# Substitutions in a nanobody against a Rhodopila globiformis protein

The target was a polymerase beta nucleotidyltransferase domain-containing protein from Rhodopila globiformis, or possibly one domain of it.

Target sequence: MGSSAELLQRFRRDAERLYPVRLDRAILFGSRARGDAREDSDWDIALFIADFDRGRESRPLNFLCADYRLRGLKVSAIGLPTNRHGVDPGLLKHIDHDGVSL

Starting nanobody: QVQLVETGGGLVQAGGSLRLSCVASGGSFRIDAVGWFRQAPGKERDFVAGINIVLDATYYQDSVKGRFTISRDNAKNTVYLQMNSLKPEDTAVYYCKAYVKLLDPSGKHISVWGRGTLVTVSS

Backbone model:
């Protein structure tokens, strides 16, 4: 089990370290969550972070994703504020409809 | 082993103030961040305020900005939530959560919750 499940759990823990006490939920969405993914599909993850400023605070998350891609897990993660202000409604619809908590 | 205890809750009239304390004890650890959360009856637990001690940064839910202040003392094992201009809507059980690094060979990080303290704001 050097599996995607183990890497996703580790990703979840590393995200908590980046935004300690502020990470509310980590949600897998998209084709991986629906079960219709191809082998080369990304792992789309939404991180709901309290008082999150996407313009100023995304850089550490971007580096974490890059690190996981080098380890063989094609993570495409985006940080979102828990109050959902300024978040694209279409994205929220996908997350709410298909999302699976990590 | 690591335990958090909240104190300072109670009954206060609208417009009043309270200061909550979160004290960490038990074992050998370093506190990296502390958050305050609250849960009103029938609602989910919501983030209120947080402090990242490593970055020396604070964070607040919009509804409490300008009224609540999170801080720590020089001893580093106590974090406070000063709550001013209290409203009946602030009535809830308040919990602290700490993200700590254990000072053992594992170097593991864990999250720990306190038991909560009740704040009641009467109109």

The site combined the target's helical residues E16 and R17 with loops carrying P20, V21, R22, A50 and D51. Nanobody A33 rested on the nonpolar P20 and V21, while Y99 lay against E16, R17 and P20. Nanobody F47 met A50, E44 paired with R25, and Y59, Y60 and K65 gathered around D51.

All structures and binding outcomes here are computed predictions, with no measurements behind them. Each candidate was built from and compared with the parent sequence, the best design up to that point.

## 1. N52→T and H109→M

Nanobody N52 in CDR2 grazed target P20, and H109 in CDR3 grazed target R17. Replacing both was expected to reduce affinity sharply. No reliable complex emerged, so neither substitution could be singled out.

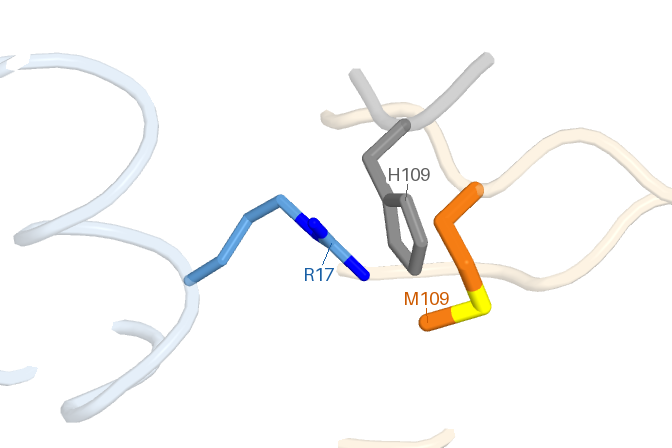
H109→M is shown near target R17, with the old side chain gray, the new one orange and the target blue. Each close-up shows one of several predicted models, with close polar atoms joined by dashes; a bond that most other predictions lack is treated as absent in the text.

## 2. S28→T and K108→V

Neither S28 in CDR1 nor K108 in CDR3 made lasting contact with the target. The calculation favored this candidate, which became the parent sequence. The new residues also stayed off the target, although nanobody F47 gained contact with target R22. Any benefit was presumably indirect.

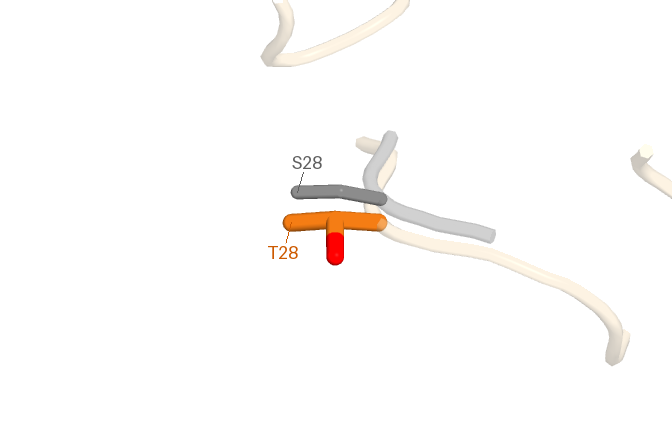
S28→T is shown, with no target residue close enough to draw.

## 3. Y59→E and K97→R

Y59 in CDR2 lay against target R22 and D51, while K97 in CDR3 touched target V21 and formed a salt bridge with E16. The pair was expected to hurt and was dropped.

E59 formed a salt bridge with target R56 but approached the like-charged E57. R97 hydrogen-bonded to the target backbone at V21 and L23 but lacked the E16 bridge. Among other shifts, nanobody Y60 lost its backbone hydrogen bond to D51. The repulsion and losses may have outweighed the gains.

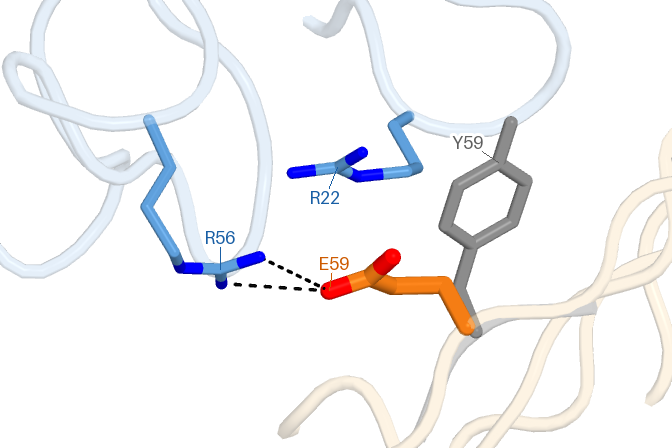
Y59→E is shown with target R22 and R56, the old binder laid onto the new pose.

## 4. A33→G and Y59→H

A33 in CDR1 sat on target P20 and V21, and Y59 on target R22 and D51. This candidate was expected to be a weaker binder than the parent sequence.

H59 kept the R22 contact and hydrogen-bonded to D51, but Y60 again lost its bond, and G33 only brushed P20 and V21. Removing alanine's methyl group plausibly loosened the nonpolar fit, though the two effects were not separated.

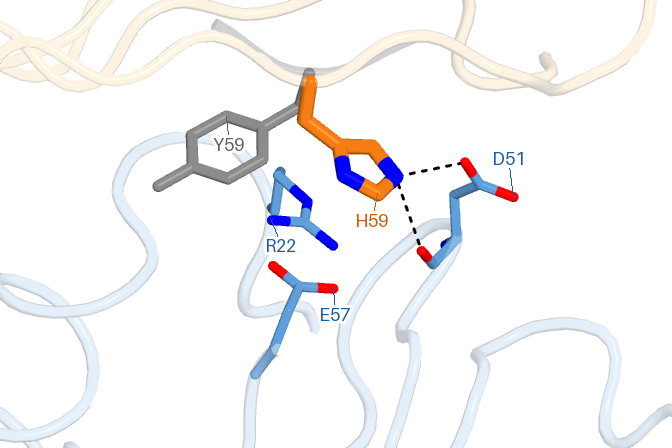
Y59→H is shown with target R22, D51 and E57, the old binder laid onto the new pose.

## 5. H109→D

Nanobody H109 made only glancing contact with target R17. Aspartate was strongly disfavored by the calculation. An acid beside arginine could form a salt bridge, but no dependable binding arrangement was found, leaving the result unexplained.

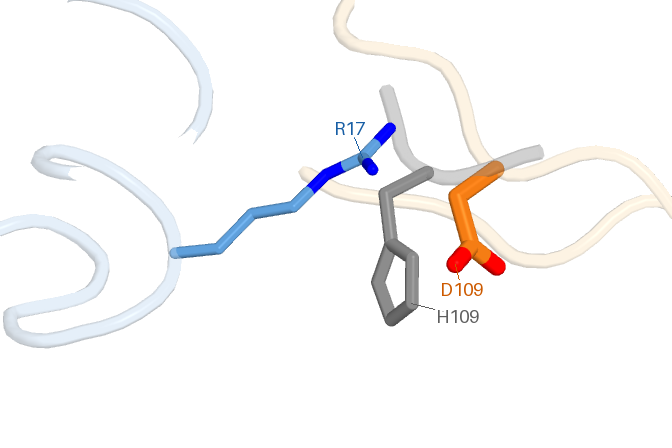
H109→D is shown near target R17.

## 6. S111→N

S111 in CDR3 scarcely reached target E16. Asparagine was expected to enhance affinity and joined the parent sequence. N111 hydrogen-bonded to E16, probably because its longer side chain brought an amide donor within reach of the carboxylate.

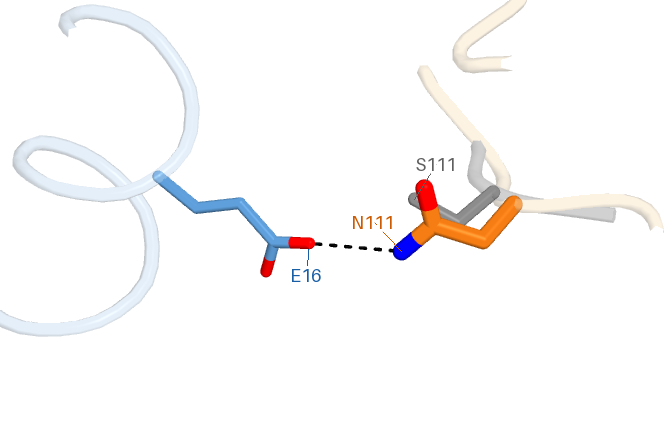
S111→N is shown near target E16.

## 7. G35→F and N111→K

G35 in CDR1 lightly touched target V21, and N111 held the hydrogen bond to target E16. These substitutions were expected to hurt badly, and no convincing complex was modelled. Phenylalanine may have been too bulky, or lysine a poor replacement for the amide despite its complementary charge.

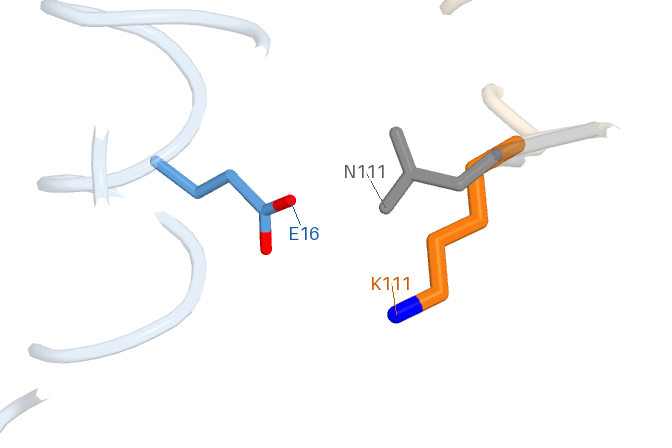
N111→K is shown near target E16, the variant laid onto the parent's pose.

## 8. H109→L

Nanobody H109 still just skimmed target R17. With leucine there, the candidate was expected to be a much weaker binder. It could not be placed reliably on the target, so no contacts explained the loss.

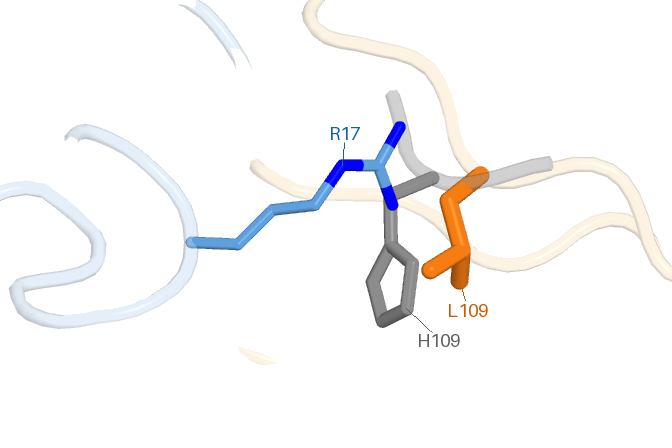
H109→L is shown near target R17.

## 9. R30→I and H109→D

R30 in CDR1 had no stable target contact, and H109 lay at the edge of target R17. Together the substitutions were expected to help, and both entered the parent sequence.

D109 formed a salt bridge with R17, while I30 stayed off the target. Charge pairing likely contributed, yet the same aspartate had fared very poorly in candidate 5. Its value apparently depended on I30, N111 or both.

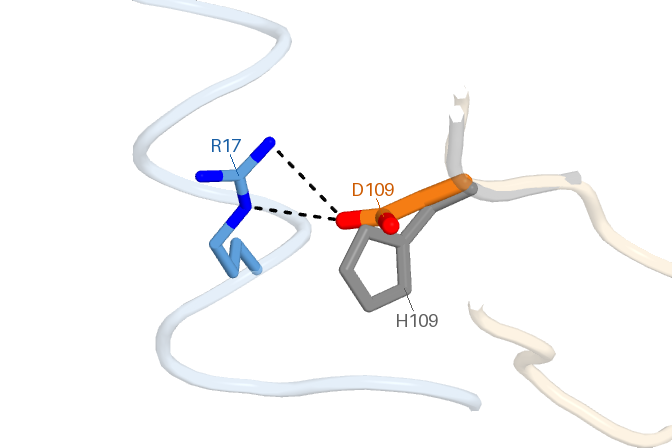
H109→D is shown beside target R17.

## 10. G35→Q and Y99→H

Nanobody G35 brushed target V21, and Y99 in CDR3 spanned target E16, R17 and P20. The calculation strongly disfavored this pair and gave no trustworthy complex. Crowding at 35 or loss of the broad tyrosine surface could have been responsible.

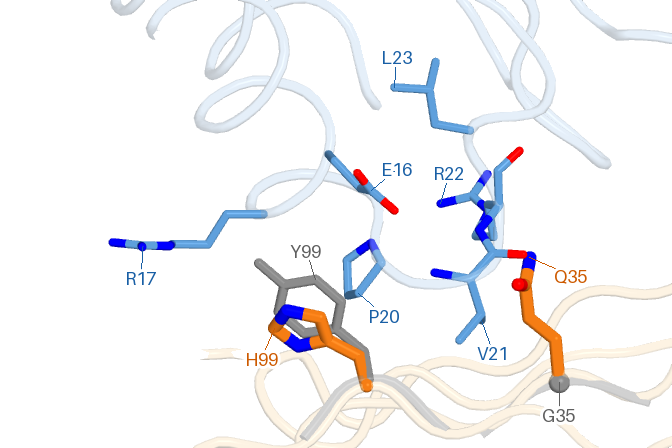
Y99→H and G35→Q are shown with target E16, R17 and P20 through L23, the variant laid onto the parent's pose.

## 11. G35→V and D109→Q

Nanobody G35 was marginally in touch with target V21, while D109 paired with target R17. The changes were expected to reduce affinity greatly, and the binding arrangement was uncertain. Valine added branched bulk and glutamine removed a charge, either of which might have mattered.

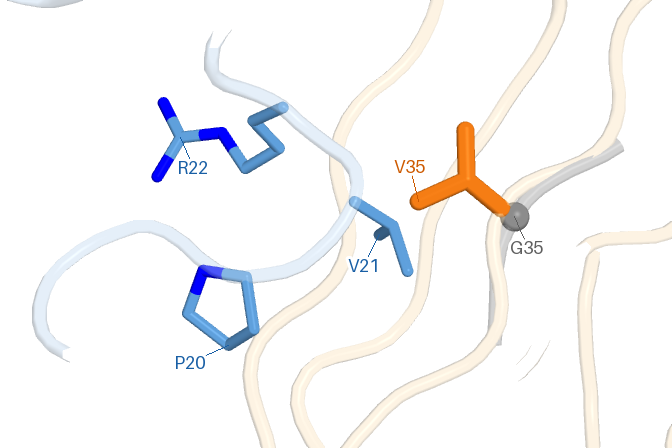
G35→V is shown with target P20, V21 and R22, the variant laid onto the parent's pose.

## 12. N111→Q

Nanobody N111 donated a hydrogen bond to target E16. Glutamine was expected to hurt severely, and no reliable complex was found. Since it carries the same amide one carbon farther out, the position probably required a particular reach.

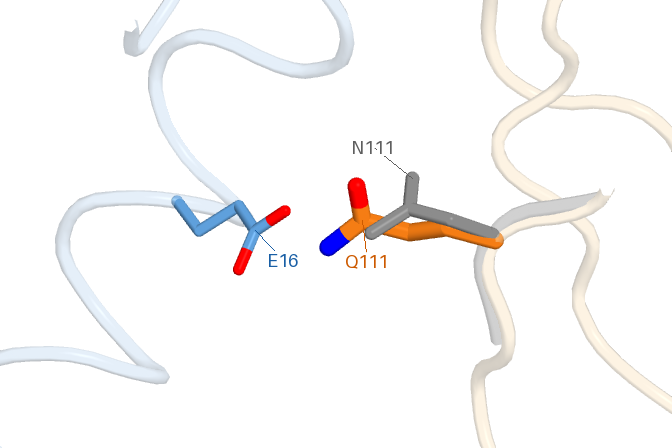
N111→Q is shown near target E16, the variant laid onto the parent's pose.

## 13. Y59→N and D109→W

Nanobody Y59 rested against target R22 and D51, and D109 bridged to target R17. A far weaker binder was expected, with no settled placement on the target. Giving up both an aromatic contact and a charge pair was a plausible cause.

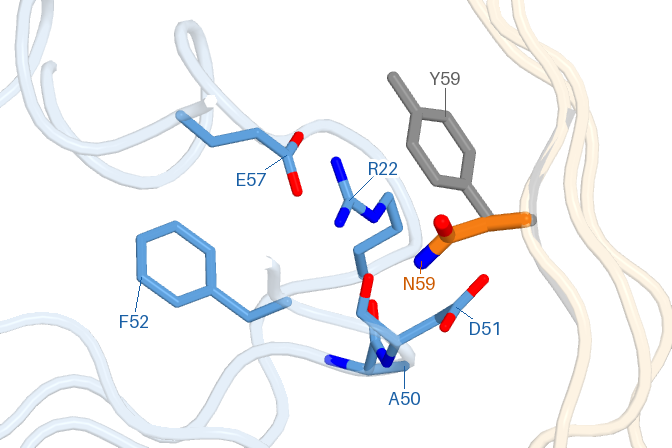
Y59→N is shown with target R22, A50, D51, F52 and E57, the variant laid onto the parent's pose.

## 14. G35→M and D109→Y

Nanobody G35 grazed target V21, and D109 held target R17 by a salt bridge. This candidate was heavily disfavored by the calculation and yielded no dependable complex. As with the earlier replacements of G35, lack of room was a possible reason, but the accompanying substitution clouded that reading.

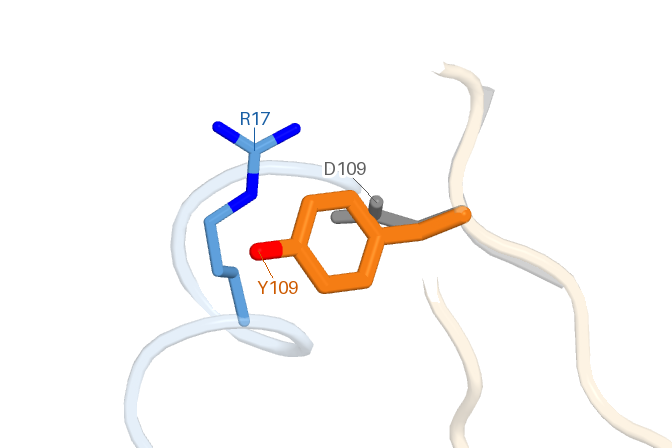
D109→Y is shown near target R17, the variant laid onto the parent's pose.

## 15. V34→L and D109→E

V34 in CDR1 hardly touched target V21, and D109 was paired with target R17. The substitutions were expected to reduce affinity and were not kept.

L34 remained marginal, while E109 preserved the salt bridge and also lay against R17. These contacts did not explain the decline.

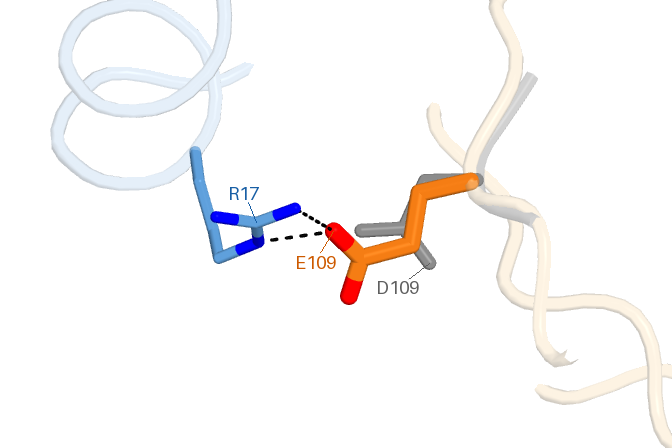
D109→E is shown beside target R17.

## 16. D109→F and N111→S

Nanobody D109 and N111 engaged target R17 and E16, respectively. The calculation disfavored replacing them, and the parent sequence stood.

F109 leaned on R17 without a salt bridge, and S111 scarcely reached E16. The ring's contact probably did not make up for the lost polar interactions.

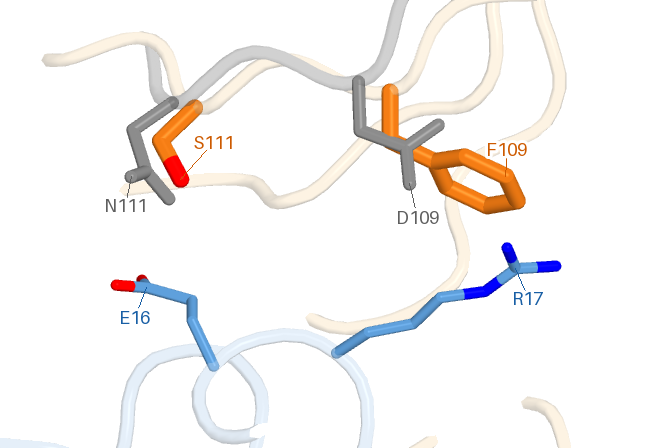
D109→F and N111→S are shown with target E16 and R17.

## The resulting design and the target's preferences

Candidate 9 was the best overall, carrying S28→T, R30→I, K108→V, H109→D and S111→N. It was expected to be a far stronger binder than the starting nanobody, and its interface was predicted with confidence.

Final sequence: QVQLVETGGGLVQAGGSLRLSCVASGGTFIIDAVGWFRQAPGKERDFVAGINIVLDATYYQDSVKGRFTISRDNAKNTVYLQMNSLKPEDTAVYYCKAYVKLLDPSGVDINVWGRGTLVTVSS

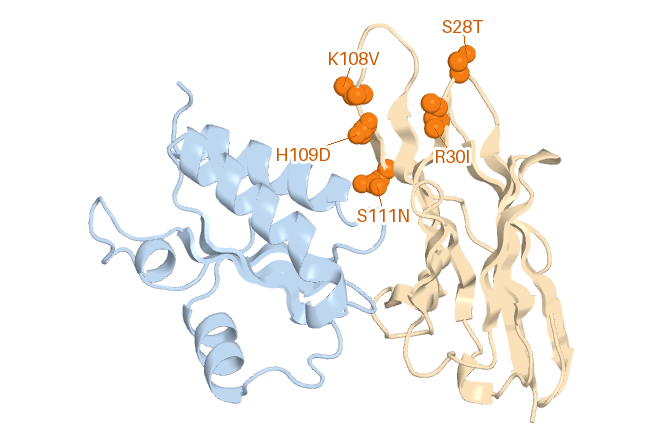
The final complex is shown with the target pale blue, the binder pale orange and side chains that differ from the start as orange spheres.

At the target's charged helix, the predictions favored short polar partners: nanobody N111 for E16 and, alongside I30 and N111, D109 for R17. Only N111 showed its benefit as a single substitution.

Over the target's P20 and V21, the favored design kept the small A33, the aromatic Y99 and the long side chain of K97. Nanobody aromatics F47 and Y59 covered target R22, A50 and D51, with K65 and the Y60 backbone also holding D51. Framework D62 hydrogen-bonded to target N83 and H85, despite lying near the like-charged D51.

The predictions argued against a longer side chain at nanobody position 111 and against leucine at 109. Candidates that enlarged G35, trimmed A33, or replaced Y59, Y99 or D109 were also disfavored, although each carried a second substitution that may have contributed.